Researcher: The target is a TetR family transcriptional regulator from Verrucomicrobiota.

Target sequence: MKTRDRILKIALNRTQQTGFRGFSFRDLADEIGVKSAAIHYHFPTKAELGKELAKRYYESDIAYLQAANDRPPKERVDHFLELFSKTLDDGLFCLFASAASDRDVVPAEMNEYAKTFFGDASKWLEKAFRDADPNGMNGKAGLGDEFVALVYGAFLMAHNNADPELFQKLTTSYRASNLPV

Starting minibinder: DIEREIEDVRDLVRKLKRNSKNPSAARRYMDLLDYIASSDSPEESRRADLESLRKAIELYAFFHDIRLD

Modelled complex:
Amino acid sequence: MKTRDRILKIALNRTQQTGFRGFSFRDLADEIGVKSAAIHYHFPTKAELGKELAKRYYESDIAYLQAANDRPPKERVDHFLELFSKTLDDGLFCLFASAASDRDVVPAEMNEYAKTFFGDASKWLEKAFRDADPNGMNGKAGLGDEFVALVYGAFLMAHNNADPELFQKLTTSYRASNLPV
Amino acid sequence: DIEREIEDVRDLVRKLKRNSKNPSAARRYMDLLDYIASSDSPEESRRADLESLRKAIELYAFFHDIRLD
């Protein structure tokens, strides 16, 4: 395995455990068993590492969502929720939620990827909600934005409480009340 | 040929299941693949979904240190 890829794997895991600010290049070098200069060779700055982490995390999440583009609308919504349930079950935190929380202290490019993902996820969900109500019978717009906000709120609460079941409870109850039939 | 592409991705999911410490994630990728394979959506749409699925599997395996060879 290439050293660059090992750096990215370890950095992603540490970011999801303790946040992007929770490790140094020295920490990465020690875990890999190389000198810090080898880390700097592949990523001259921590900001460049953060940009690549966010890029790869974004690509992974978007590809996961896009694989379900042709599923029934309710299954697309469930598929979005699963993205967070798996992270909670592993005891990890979402990179984009972490970057948003630390907006002023993480590299700007990480925040830009988080903004892009929030927007793309919202549009993807809005399409699912429109497909479930093609005639606009509920009359409500902006459901994608509202649902993304709900999911991140529920995720934050469930993570803080170390309680993945809370995430299911909060999102299932809201979905039953607000999902088009 | 989309049938060959579907089988190529099925082989990836089988490798993911075989080489993962927790194979439950592979079930979700298999469910997505089975839906794409049986869908009556246009072939172009199914091929796009399949390409997205392959990418999702490869990135997941990368982050979880799972071999797909």

Modeller: All structures and mutation effects here are inferred from computed predictions, not measured.

Researcher: What does F63W do? The binder's F63, in helix 3, rests against the target's L12 and R56.

Modeller: It scores far above the starting design and becomes the template. W63 keeps those partners and also reaches the target's L8 and K9, so the larger ring probably covers this patch more fully.

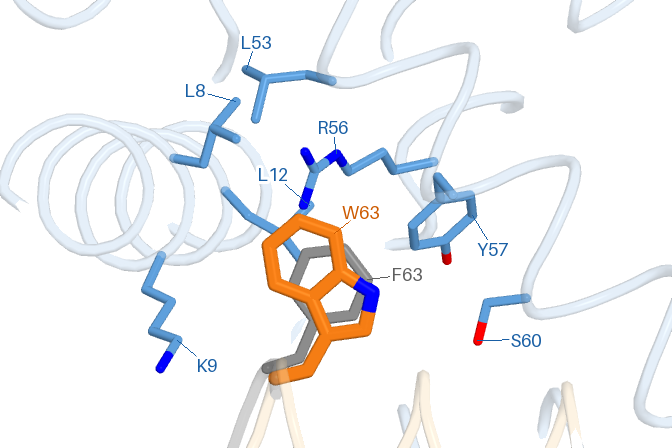
F63W near L8, K9, L12 and R56, with the old side chain gray, the new one orange and target residues blue. Dashes in these pictures mark polar contacts in a single prediction; the text counts only contacts that most of the models share.

Researcher: And S52L? This helix 3 serine lies against the target's Q66 and A67 and hydrogen-bonds to Q66.

Modeller: That falls far below the template, with no reliable binding arrangement predicted. Leucine cannot make the hydrogen bond and may be too bulky here.

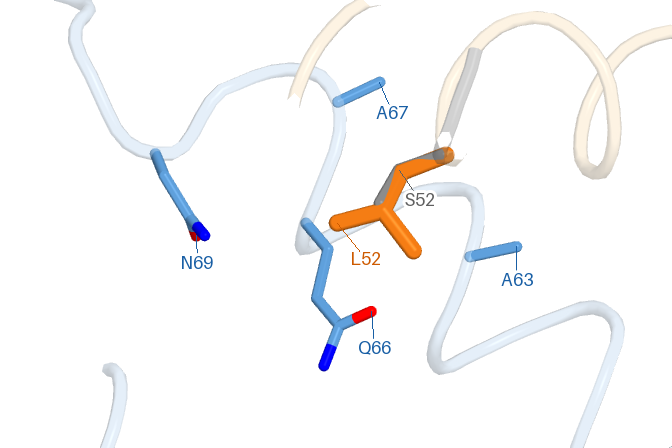
S52L laid onto the earlier pose, near target Q66 and A67.

Researcher: What about I36V/W63D? I36, in helix 2, grazes the target's A67, while W63 covers its L8, K9, L12 and R56.

Modeller: The mutant scores far below the template and finds no convincing placement. I suspect the loss of the large ring, although the two mutations aren't separated.

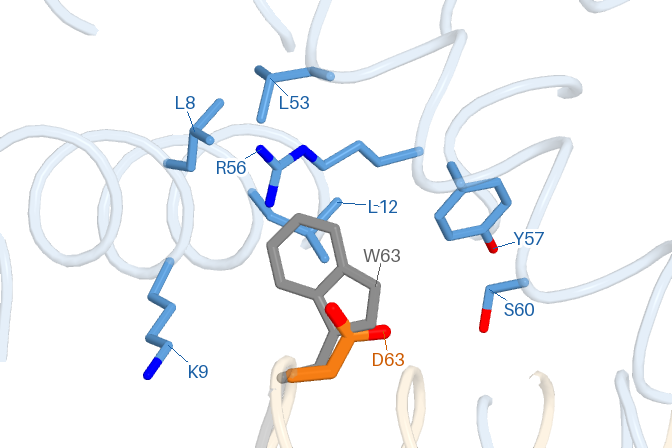
W63D laid onto the earlier pose, near target L8, K9, L12 and R56.

Researcher: R28M/L32E changes helix 2. R28 forms a salt bridge with the target's E82, hydrogen-bonds to Y64 and lies against K86. L32 sits on the target's A67, A68 and H79.

Modeller: It lands far below the template, and its docking is uncertain. Losing the salt bridge could be responsible, as could putting a charge on a largely nonpolar patch.

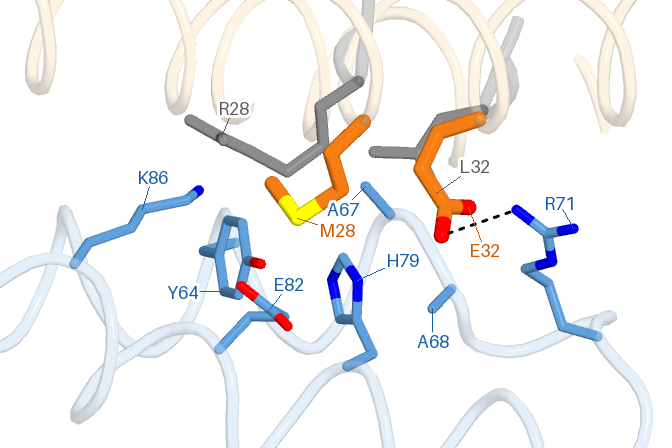
R28M/L32E near target Y64, A67, A68, H79 and E82.

Researcher: How does N22D/F62W fare? N22, in a loop, has no lasting target contact. F62, in helix 3, meets the target's D5, L8, K9 and R56, with a backbone hydrogen bond to K9.

Modeller: This pair scores above the template and replaces it. D22 forms a salt bridge with the target's K86, while W62 keeps the old contacts and adds a hydrogen bond to D5. Either could explain the gain, which comes despite lost contacts from the binder's R28 to K86, S52 to Q66 through its hydrogen bond, and W63 to L8.

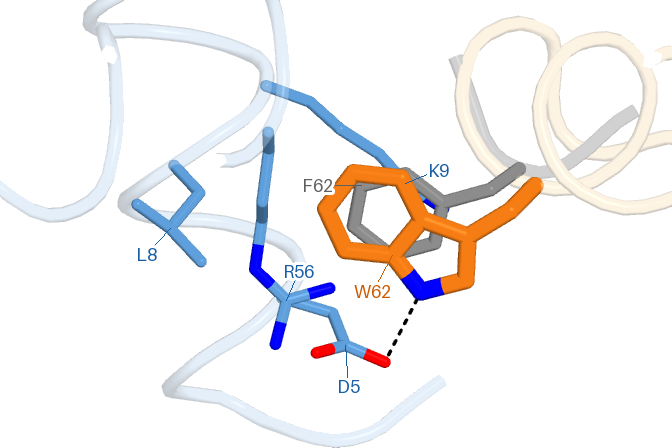
F62W near target D5, L8, K9 and R56.

Researcher: Now W63K? The tryptophan touches the target's K9, L12 and R56 and hydrogen-bonds to S60.

Modeller: Its score is far below the template's. K63 retains only L12, and the binder's D22 loses its salt bridge. A thin, positive side chain seems a poor substitute for a broad ring between the target's K9 and R56.

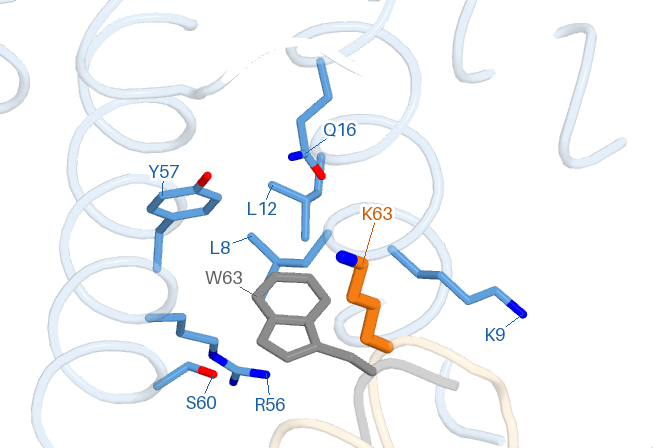
W63K near target K9, L12, R56 and S60.

Researcher: What happens with A25G/R28I in helix 2? A25 makes no regular contact, and R28 pairs with the target's E82.

Modeller: The result is far below the template. The binder docks differently, with I28 against the target's E146, L150 and Y174 and G25 still out of contact. Losing the charge pair may release the original arrangement, and glycine may loosen the helix.

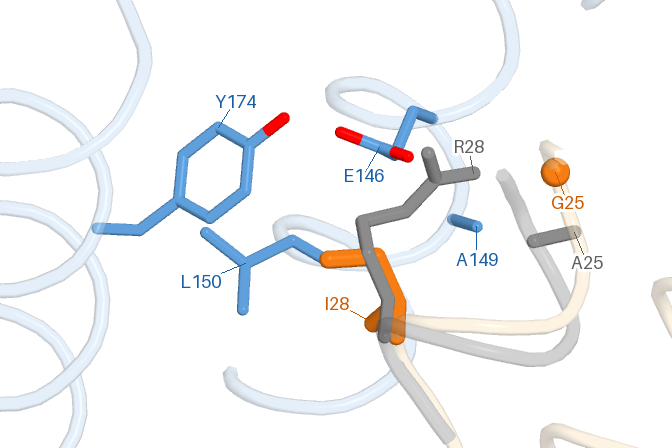
A25G/R28I near target E146, L150 and Y174, with the old binder laid onto the new pose.

Researcher: And R28I alone, changing only that partner of the target's E82?

Modeller: It also scores far below, without a dependable pose. So the glycine isn't needed for a drop, and the salt bridge appears important in this template.

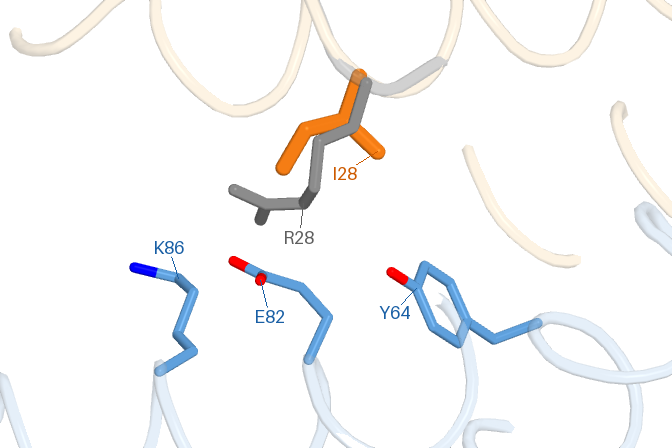
R28I laid onto the earlier pose, near target Y64, E82 and K86.

Researcher: What of R28I/D49K? Besides R28's link to the target's E82, this alters helix 3, where D49 lies against the target's similarly charged D70.

Modeller: Again the score is far below the template, with no trustworthy placement. Lysine might be expected to attract D70, but it doesn't make up for R28I.

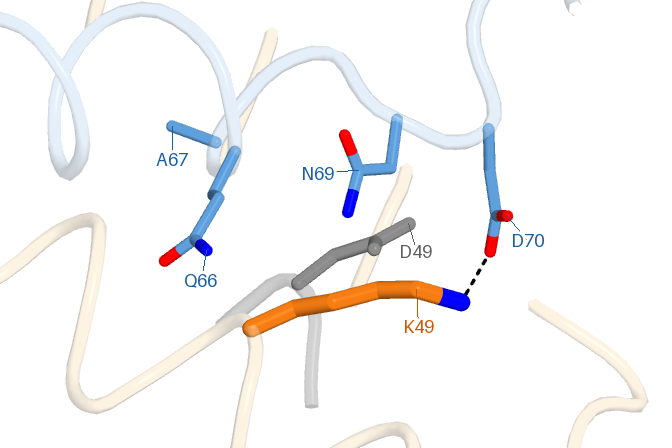
D49K near target Q66, A67, N69 and D70.

Researcher: D1G changes the binder's first residue, which has no stable contact with the target.

Modeller: It comes out far below the template, and no clear docking emerges. The contacts don't explain why.

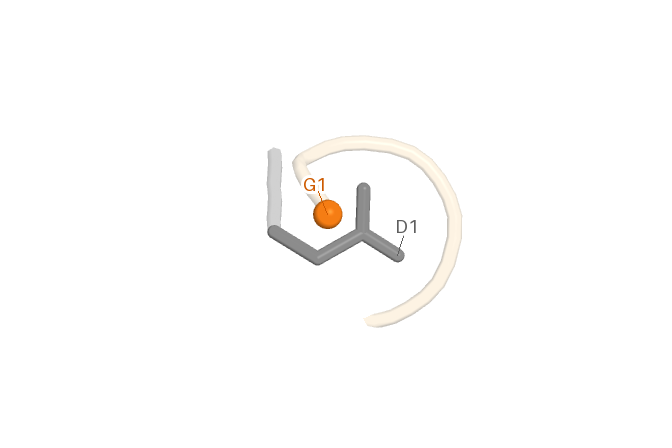
D1G, with no target residue close enough to draw.

Researcher: How about K21D, at a loop position with no persistent target contact?

Modeller: That scores below the template. D21 stays out of contact, and the binder's D31 gains a salt bridge with the target's R71, which doesn't account for a decline.

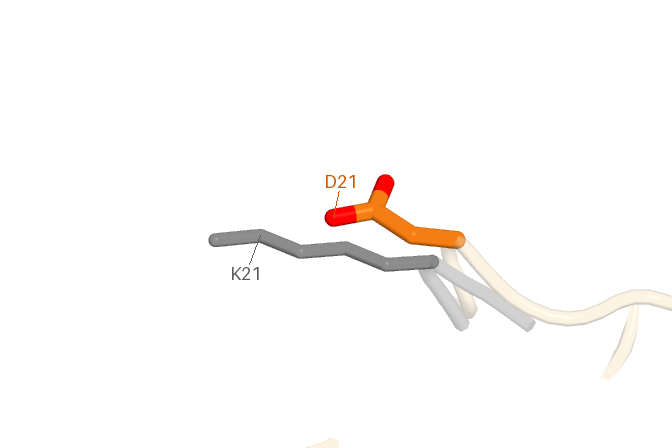
K21D, with no target residue near enough to show.

Researcher: And D49S, replacing the aspartate that sits against the target's D70?

Modeller: It ends up below the template. S49 only brushes the target's Q66, A67, N69 and D70, though the binder's S52 regains its hydrogen bond to Q66. Perhaps aspartate's closer fit outweighs the charge repulsion.

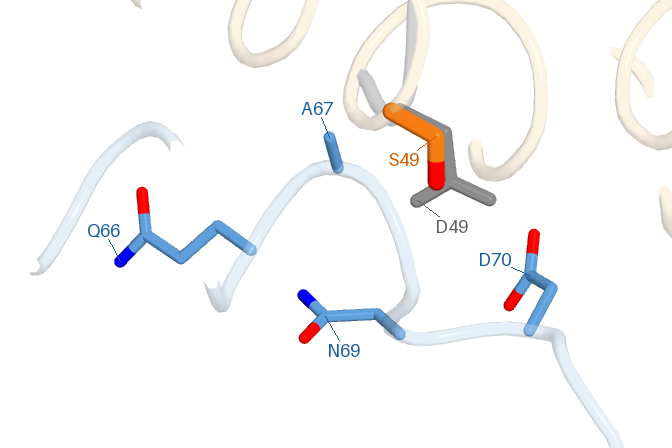
D49S near target Q66, A67, N69 and D70.

Researcher: What does S24R/R28I give? In helix 2, S24 has no consistent contact, while R28 holds the target's E82.

Modeller: It scores above the template and is carried forward. R24 forms salt bridges with the target's E82 and D89 and lies along K86. I28 rests against E82, and the binder's D22 now sits near the target's negative D90. Since R28I alone scores far below the same template, S24R makes the difference, probably by taking over the charge pairing. Whether I28 itself helps is unknown.

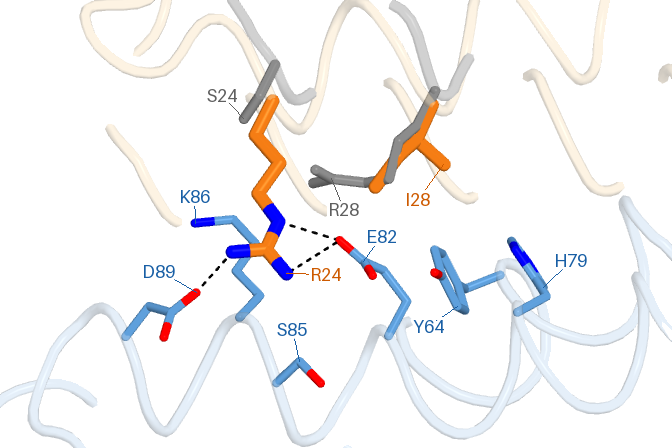
S24R/R28I near target E82, K86 and D89.

Researcher: Next is L59G/W63K, in helix 3. L59 lies on the target's E59 and S60, and W63 on its K9, L12 and R56.

Modeller: The pair drops far below the new template. G59 scarcely reaches S60, and K63 turns to the target's Y57 and forms a salt bridge with D61. That apparently cannot replace the lost nonpolar surface, and glycine may also weaken the helix.

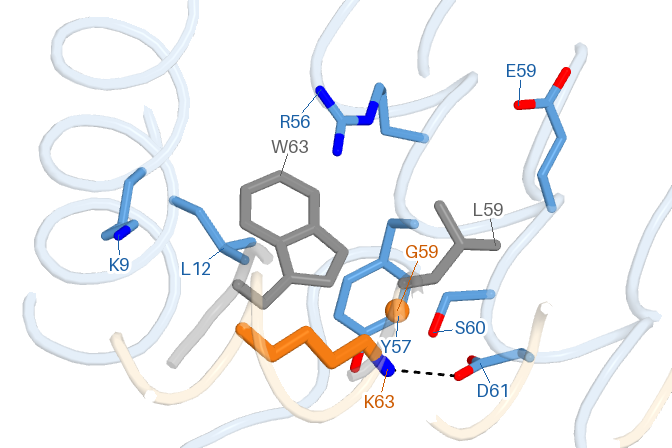
L59G/W63K near target L12, Y57, E59, S60 and D61.

Researcher: And S41E/W63K? S41, in a loop, just skims the target's D70, and W63 covers the same patch as before.

Modeller: This scores far below the template. The binder shifts, E41 makes no lasting contact, and K63 meets the target's Y57, S60 and D61. The binder's D22 and R24 both lose K86, suggesting that the disturbance spreads across the interface.

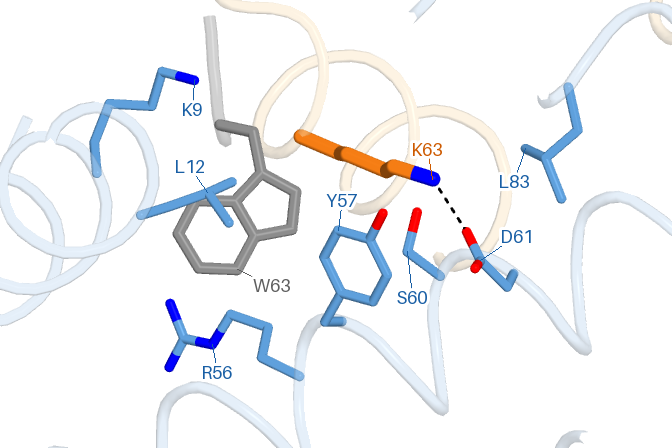
W63K near target R56, Y57, S60 and D61.

Researcher: What about A25G/W63K, changing an alanine without regular contacts and the ring against the target's K9, L12 and R56?

Modeller: It scores below the template. In a shifted pose, G25 grazes the target's Y64, K63 meets Y57, S60 and D61, and the binder's R24 loses K86 and D89. Removing the ring is the likely cost, but the contacts don't show why this drop is smaller than for the other W63K mutants.

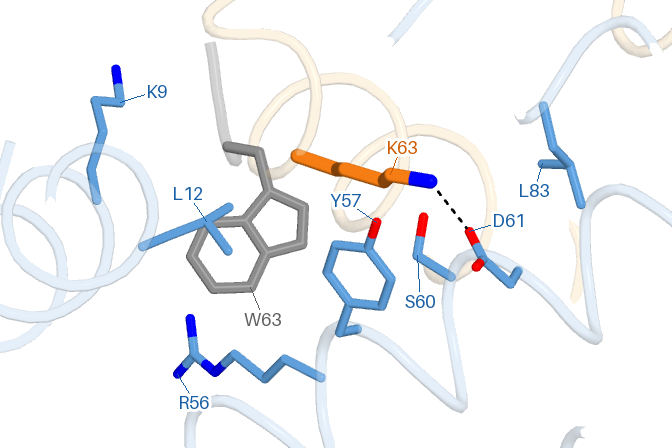
W63K beside target Y57, S60 and D61.

Researcher: And D49K/W63K? D49 neighbors the target's D70, and W63 lies against its K9, L12 and R56.

Modeller: That sits far below the template. The pose slides, K49 finds no stable partner, and K63 again meets the target's Y57 and S60 and pairs with D61. The binder's D22 loses its salt bridge to K86. W63K could account for much of this, so D49K's own effect remains unclear.

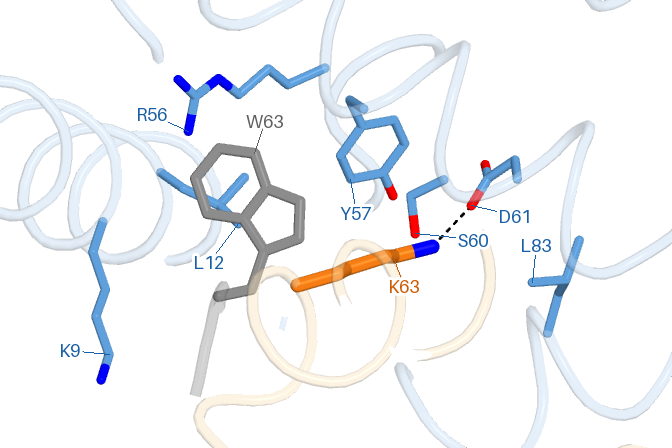
W63K among target L12, Y57, S60 and D61.

Researcher: Which design is best overall, and what does this target want?

Modeller: The best carries N22D/S24R/R28I/F62W/F63W. It scores far above the start, with a confidently predicted interface.

Final sequence: DIEREIEDVRDLVRKLKRNSKDPRAARIYMDLLDYIASSDSPEESRRADLESLRKAIELYAWWHDIRLD

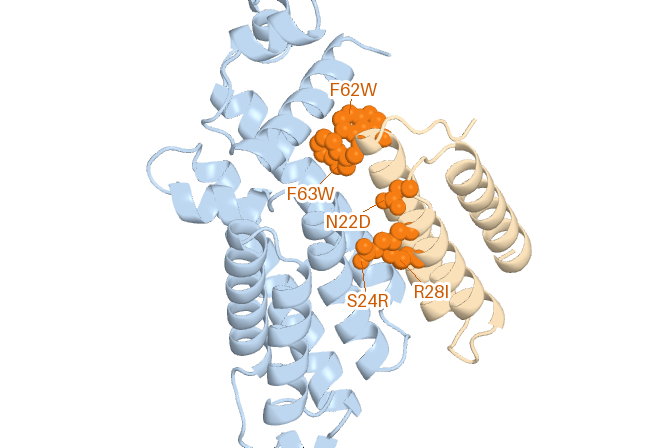
The final complex, with the target pale blue, the binder pale orange and side chains that differ from the start as orange spheres.

Modeller: The predictions favor large aromatic side chains at binder positions 62 and 63, against the target's D5, L8, K9, L12 and R56. Tryptophan at 63 has the clearest support. They also favor an arginine within reach of the target's E82, and from position 24 it reaches D89 too. D22 pairs with the target's K86, though its benefit isn't separated from that of W62.

In the middle of the interface, the favored design keeps nonpolar L32 on the target's A67, A68 and H79, L59 on E59 and S60, and a small serine at 52 beside Q66 and A67. The binder's Y35, S45 and D49 surround the target's D70, with Y35 and S45 supplying hydrogen bonds, and D65 pairs with the target's K9.

The predictions argue against a charged residue at 63, leucine at 52, and removing R28 without another partner for the target's E82. Nor do they reward swapping D49 for serine to relieve a like charge, and even changes away from the interface, such as D1G and K21D, can carry a predicted cost.